Tuning a nanobody against a Marsarchaeota nucleotidyl transferase domain protein

The target is a polymerase nucleotidyl transferase domain-containing protein from Candidatus Marsarchaeota, possibly just one domain of it: MEPLRTLKTLKAWRSLVDTIKTELKEHFEEMYVYGSVLTGRLTGSSDIDVILVCTNCNVTQAKIMAYQIIEKKIGYENSLLFDITVIKYENKHKPPYLWLLKGAQRIF

The starting binder is a nanobody: QVQLQESGGGLVQPGGSLRLSCAASGFTFKKSADSWVRQAPGEGREWVSTIITVAGEDIYADSVKGRFTIARDNVKNTLYLLMDSLKSDDTAVYYCARQDIHDPDNEYWGQGTQVTVSS

Co-folded model of the target and the binder:
């Protein structure tokens, strides 16, 4: 993906998130966006940083499923912009997520 | 071997300033939450500030907002805490920590540096 197209797409990150969030909500309890898309300090190597919260899941398999949902909804090239981390609910109140989530935007 | 080492602590008068440093070596993961956490005698650990690497996001505890600044020098691989307008309540051992955002068990702490704010 060319750097200028990537930056345009990253500036429109809310539209991409709005497209994927409904199906992600069927599998995850909470979704947060953090990082440079919120601060606006975007480069060609930036991505859309996401935390997904589950209660009783295998976090590795849940991450794979999240990427499959994203690819299905917005296509392969746009899915590459996402950096997905899945955490269990008990970990949202522990470092580093306890602190990281204070600056994050909750999507659901 | 992965290591974090703090320096720059000391004795300072109220209203004074200090710069803490945390030199990092041996890390391989790129996306981390780099934090300053302090502990006063007989108290629990109190989170001070976090910077999210690669994203450049700075987050502060309410008690230090406007007085403290977290920064990172990627060339020197060093985390900083610039502390201004110091108060006696800021007296504590200050620790740096680096945690892998993708794997929270990948967590490392320094040994701490003492900051004492006293007349």

The target's site includes acidic strand residues (D47, D49 and D83), a largely hydrophobic stretch from P95 to G103, and a loop and helix running from Y34 to R41. Numbering is sequential along each chain, with no antibody scheme. All structures and binding outcomes here are computed, not measured. Each trial alters the best design so far, called the parent, and only improvements carry forward.

The binder's K31, in CDR1, forms salt bridges with target D47, D49 and D83. Does binding rise after K31H? No, it is predicted to stay flat. Histidine hydrogen-bonds to target D49 and D83, which may make up for the lost charge pairing.

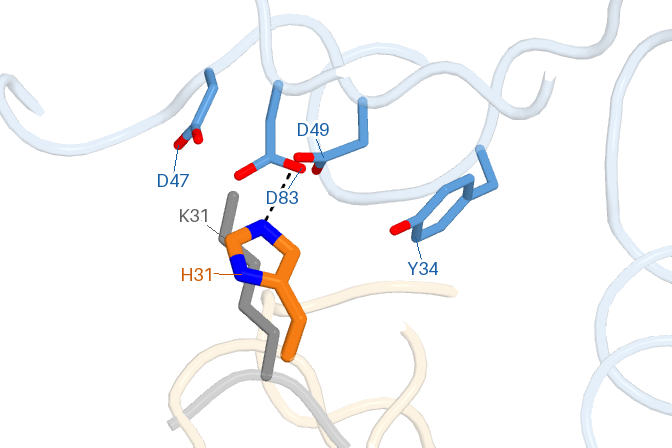
K31H is shown with the old side chain in gray, the new one in orange, and target Y34, D47, D49 and D83 in blue. Throughout, dashed lines are the polar contacts of just the one model drawn; the discussion ignores those that don't recur across predictions.

In CDR3, the binder's I101 rests against target Y34 and L100, and its backbone hydrogen-bonds to Y97. What is the call on I101H together with K31H at the acidic patch: keep, cut or indifferent? Cut, as predicted binding is far worse. No reliable bound structure emerges. Since K31H alone is harmless, the likely problem is a polar histidine at 101, by itself or in combination.

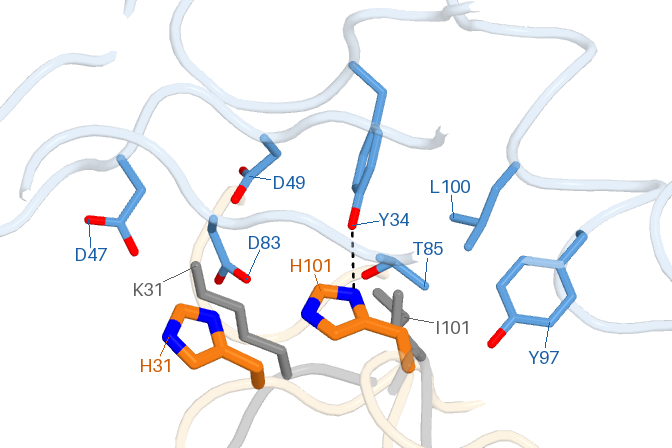
I101H and K31H appear with target Y34, D47, D49, D83, Y97 and L100.

The binder's I52, in CDR2, also lies against target Y34 and L100. What does I52Q do to the strength of the complex? It is predicted to weaken it. Glutamine keeps the L100 contact but loses Y34, suggesting that an amide suits this greasy surface poorly.

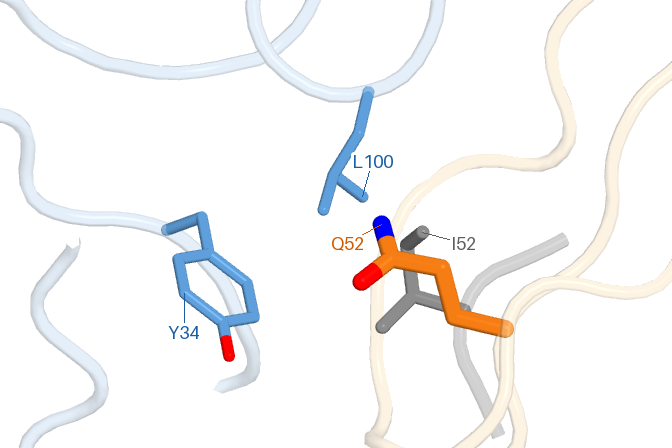
I52Q is shown beside target Y34 and L100.

Is there any benefit from changing both isoleucines that touch target Y34 and L100, with I52V and I101F? The prediction shows no benefit and no harm. Valine loses target Y34, while phenylalanine spreads across Y34, T85, Y97 and L100. The larger residue may offset the smaller one, though this trial cannot separate them.

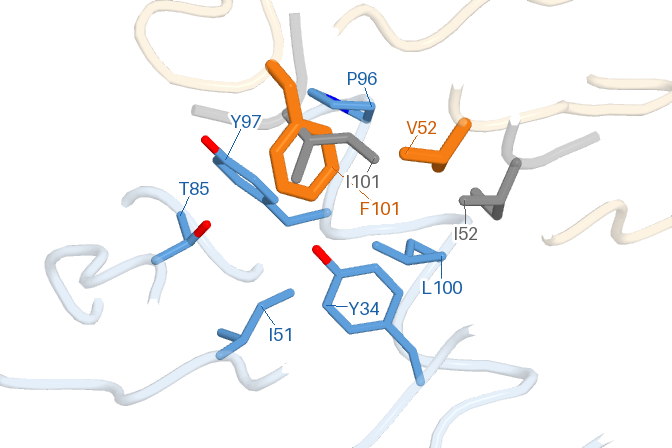
I52V and I101F appear among target Y34, T85, Y97 and L100.

The binder's D100, in CDR3, only grazes target P96 and Y97. Does binding rise after D100N? No, computed binding stays level. Asparagine makes no lasting contact, so the charge here probably matters little.

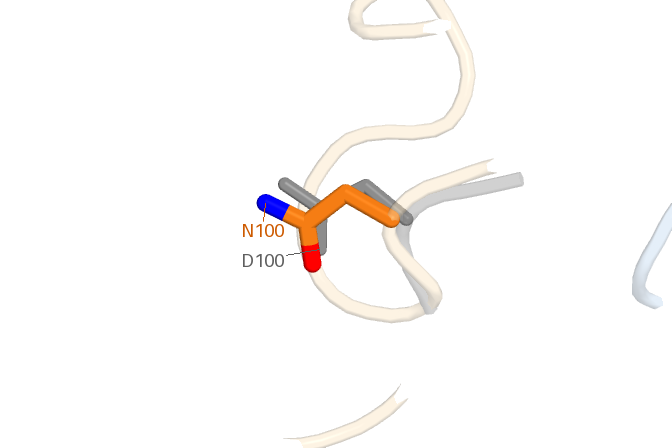
D100N is shown with no target residue near enough to draw.

Further along CDR3, the binder's D103 just brushes target Y97. Is D103G one to keep, cut or shrug at? A shrug, since predicted binding is flat. Glycine brushes the same residue, and although binder I52 slips off target Y34, the aspartate seems dispensable.

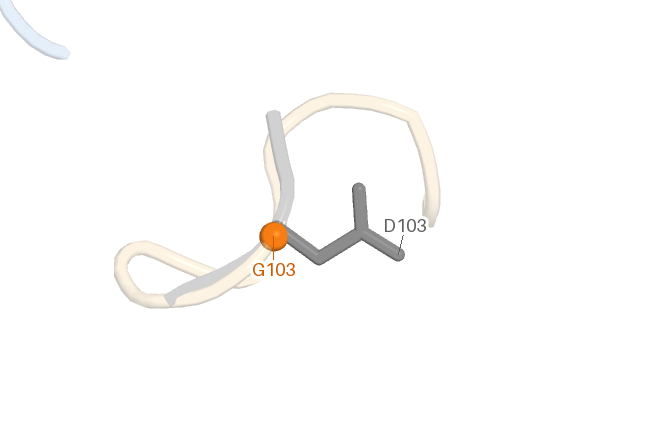
D103G appears without any target residue in drawing range.

The binder's G56, in CDR2, hydrogen-bonds through its backbone to target R41. What does G56D do to the complex? It strengthens it in the prediction, and this design becomes the parent. Aspartate forms a salt bridge with R41 and sits against target T39. The charge pairing apparently outweighs the packing lost by binder W47, I52 and A55.

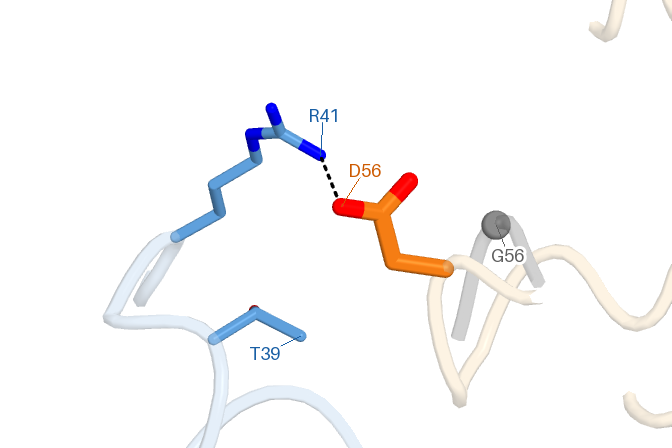
G56D is shown near target T39 and R41, with the old binder overlaid on the new pose.

Is there any benefit from D56K, which reverses the charge facing target T39 and R41? None, it is a predicted liability. Lysine puts a positive charge close to the arginine, probably replacing attraction with repulsion. The parent keeps D56.

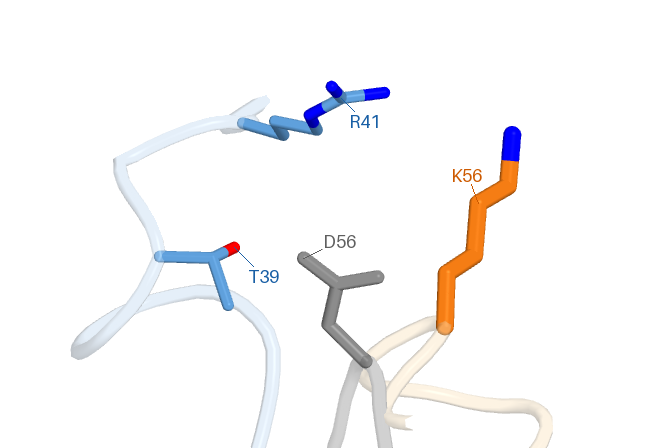
D56K appears beside target T39 and R41.

In this parent, CDR1's S35 lightly touches target W99, and CDR3's D103 skims target Y97. What is the call on S35G with D103E? Cut, because predicted binding worsens sharply. Neither new residue holds a steady contact, but losing such faint contacts does not explain so large a drop, and neither mutation can be blamed alone.

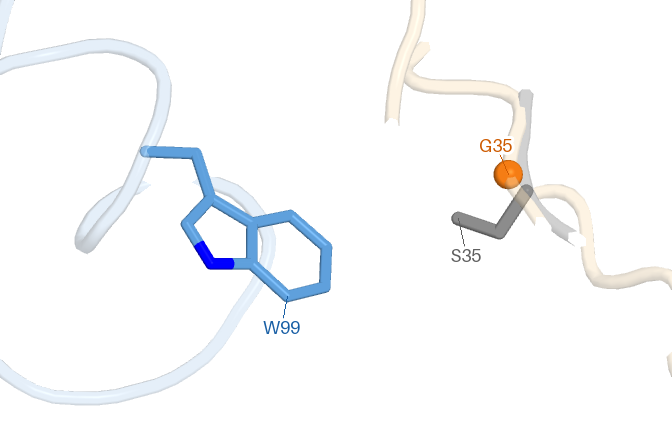
S35G is shown with target W99.

The binder's H102, in CDR3, leans on target D83 and hydrogen-bonds to it. Does binding rise after H102N? No, it is expected to stay about the same. Asparagine hydrogen-bonds to target D83 and T85, so either polar side chain seems able to do this job.

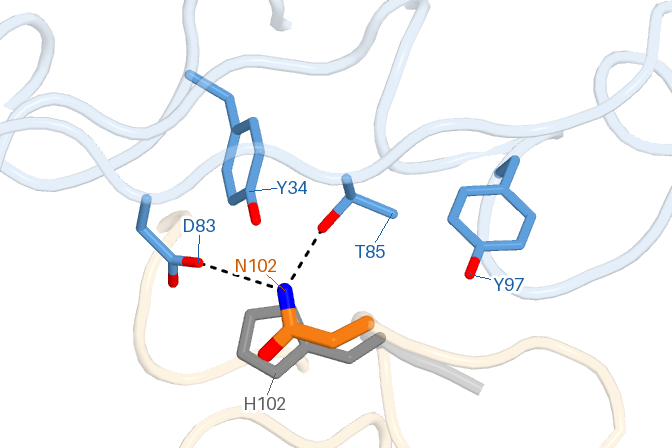
H102N appears with target Y34, D83, T85 and Y97.

The binder's I52 now sits against target W99 and L100. How does I52F affect the strength of the complex? The modelled complex is weaker. Phenylalanine touches the same residues, while binder Q99 loses its hydrogen bond to the backbone of target P95. The ring may be too bulky to fit without disturbing its neighbours.

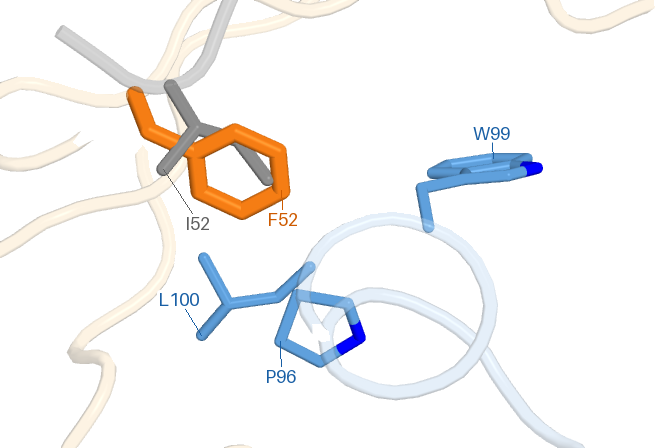
I52F is shown beside target P96, W99 and L100.

The binder's Q99, in CDR3, contacts target P96 as well as bonding to the P95 backbone. Is there any benefit from Q99H? Yes, a predicted benefit, and H99 joins D56 in the parent. Histidine gives up the hydrogen bond and nestles against target P95, P96 and W99, where a flat ring plausibly suits the prolines and tryptophan. The binder also shifts, bringing its S35 and V37 onto target W99 in place of its T50 and I59.

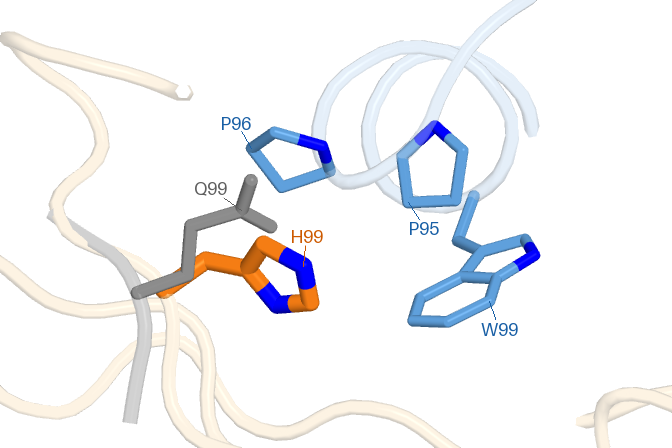
Q99H appears with target P95, P96 and W99.

The binder's K30, in CDR1, has no stable contact with the target. Does binding rise after K30R? No, the prediction is flat. Arginine finds no steady partner either, and the parent keeps lysine.

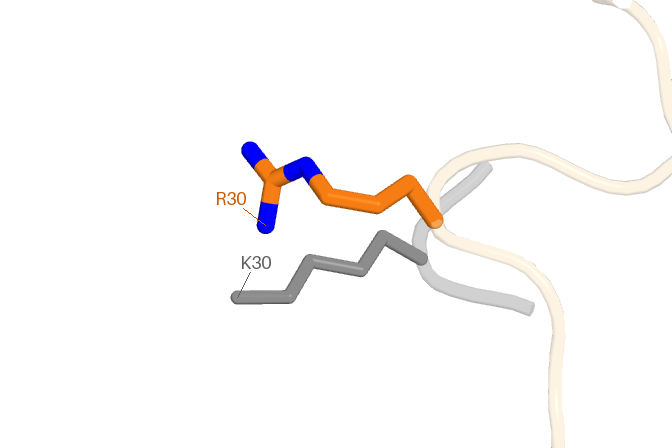
K30R is shown with no target residue close enough to include.

The binder's A55, in CDR2, rests on target G35, while its I101 still meets target Y34, Y97 and L100. Keep, cut or indifferent on A55R with I101N? Cut, as computed binding worsens. Arginine hydrogen-bonds to the backbone of target Y34, W99 and L100, but asparagine loses Y34, and binder D56 loses its backbone bond to target R41. Either mutation could be responsible.

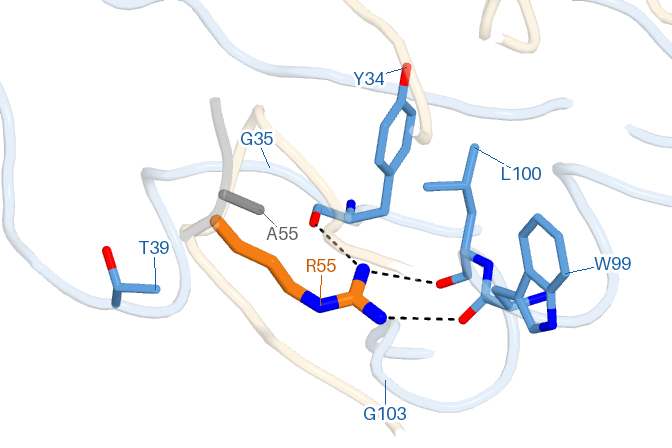
A55R is shown among target Y34, G35, W99, L100 and G103, with the old binder overlaid on the new pose.

What happens to the complex with I101T alone, replacing the isoleucine that lies on target Y34 and L100? It is predicted to weaken. Threonine preserves the backbone bond to target Y97 but loses the packing, probably because it is too small and polar.

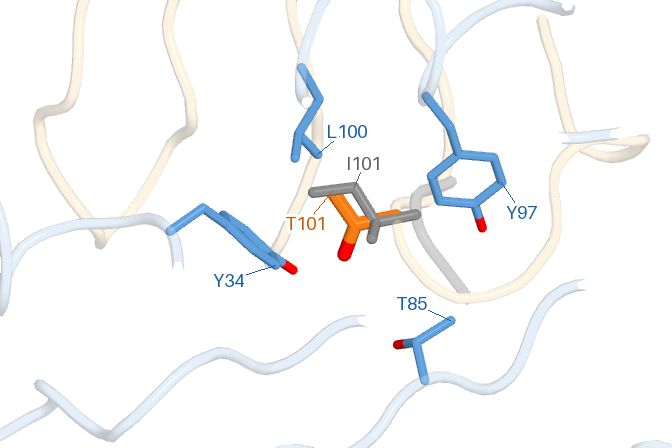
I101T appears with target Y34, T85, Y97 and L100.

The binder's E57, in CDR2, touches target G35 and T39 and hydrogen-bonds to the G35 backbone, while binder K30 remains unpartnered. Is there any benefit from K30R with E57H? Yes, predicted binding improves, and both enter the parent. Histidine keeps the glutamate's contacts and adds packing against target Y34 and G103, and arginine now forms salt bridges with target D47 and D83. Because K30R alone is neutral, E57H appears necessary, though the arginine may contribute in its company.

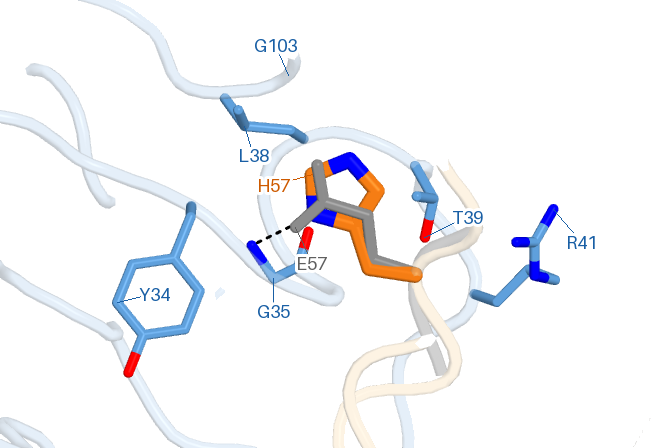
E57H is shown among target Y34, G35, T39, R41 and G103.

Does binding rise after I101G, which removes the side chain facing target Y34 and L100? No, predicted binding falls steeply. The backbone bond to target Y97 survives, but the packing goes, and binder I52 loses target Y34 as well. Together with the threonine result, this suggests that position 101 needs hydrophobic bulk.

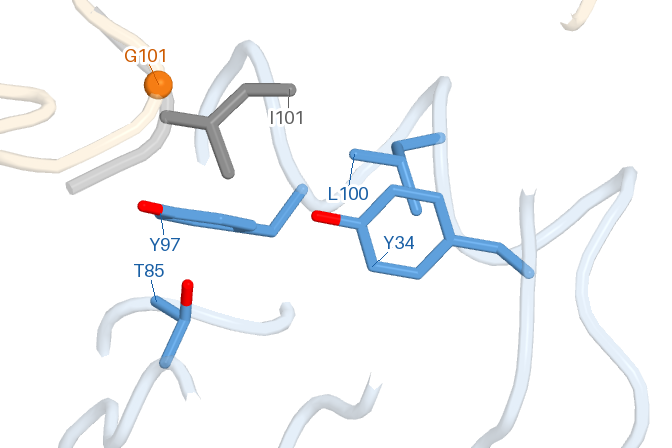
I101G appears beside target Y34, T85, Y97 and L100.

The binder's A55 still tucks its methyl group against target G35. What is the call on A55F? Cut, since modelled binding worsens. Phenylalanine settles on no target residue, and binder D56 loses its backbone bond to target R41. That bond also disappears in the A55R design, hinting that a large residue here unsettles CDR2.

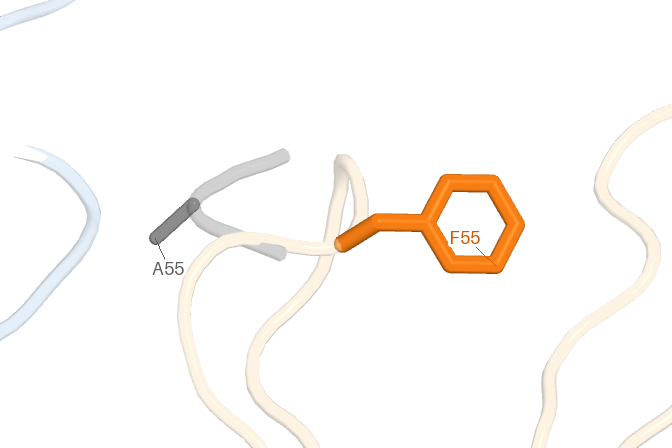
A55F is shown with the old binder overlaid on the new pose and no target residue near enough to draw.

The binder's D56 pairs with target R41, and its H99 lies against target P95, P96 and W99. What does restoring the starting residues, with D56G and H99Q, do to the complex? It greatly weakens it in the prediction. Glycine hardly reaches R41, glutamine keeps only P96, and binder V37 and W47 lose target W99 and K102 respectively. This agrees with the earlier gain at each position.

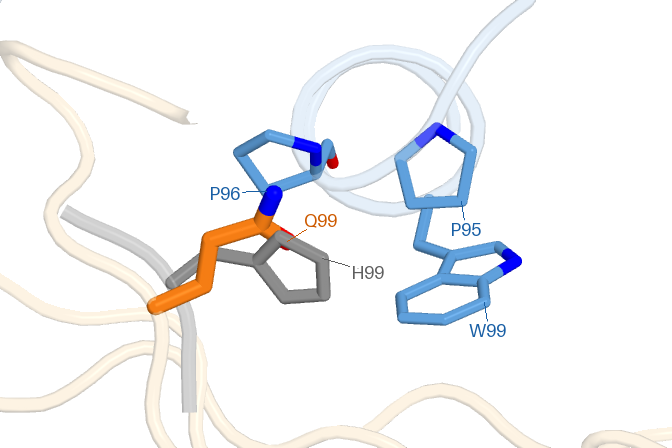
H99Q appears with target P95, P96 and W99.

The best design carries K30R, G56D, E57H and Q99H, has a confidently modelled interface, and is predicted to bind far better than the start: QVQLQESGGGLVQPGGSLRLSCAASGFTFRKSADSWVRQAPGEGREWVSTIITVADHDIYADSVKGRFTIARDNVKNTLYLLMDSLKSDDTAVYYCARHDIHDPDNEYWGQGTQVTVSS

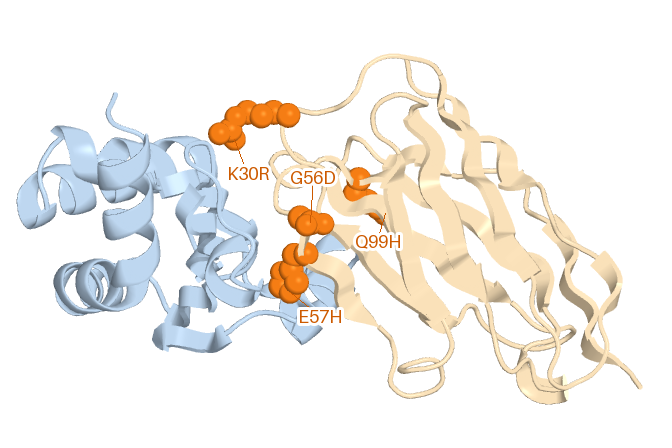
The whole final complex is shown with the target in pale blue, the binder in pale orange, and the side chains that differ from the start as orange spheres.

Against this target, the predictions favor hydrophobic side chains on its Y34 and L100. Isoleucine serves well at binder positions 52 and 101, and valine at 52 paired with phenylalanine at 101 does about as well. They also favor histidine at binder 99 against the target's P95, P96 and W99, with the binder's S35 and framework V37, W47 and W109 gathered around that tryptophan.

Around this core, they favor aspartate at binder 56 facing target R41, and histidine at binder 57 near target Y34 and G35, tested alongside arginine at 30. The target's acidic patch suits positive or hydrogen-bonding side chains, with lysine or histidine tolerated at binder 31 and histidine or asparagine at 102.

The binder changes they disfavor are small or polar residues at 101, glutamine or phenylalanine at 52, a positive charge at 56, bulk at 55, and the pairing of S35G with D103E.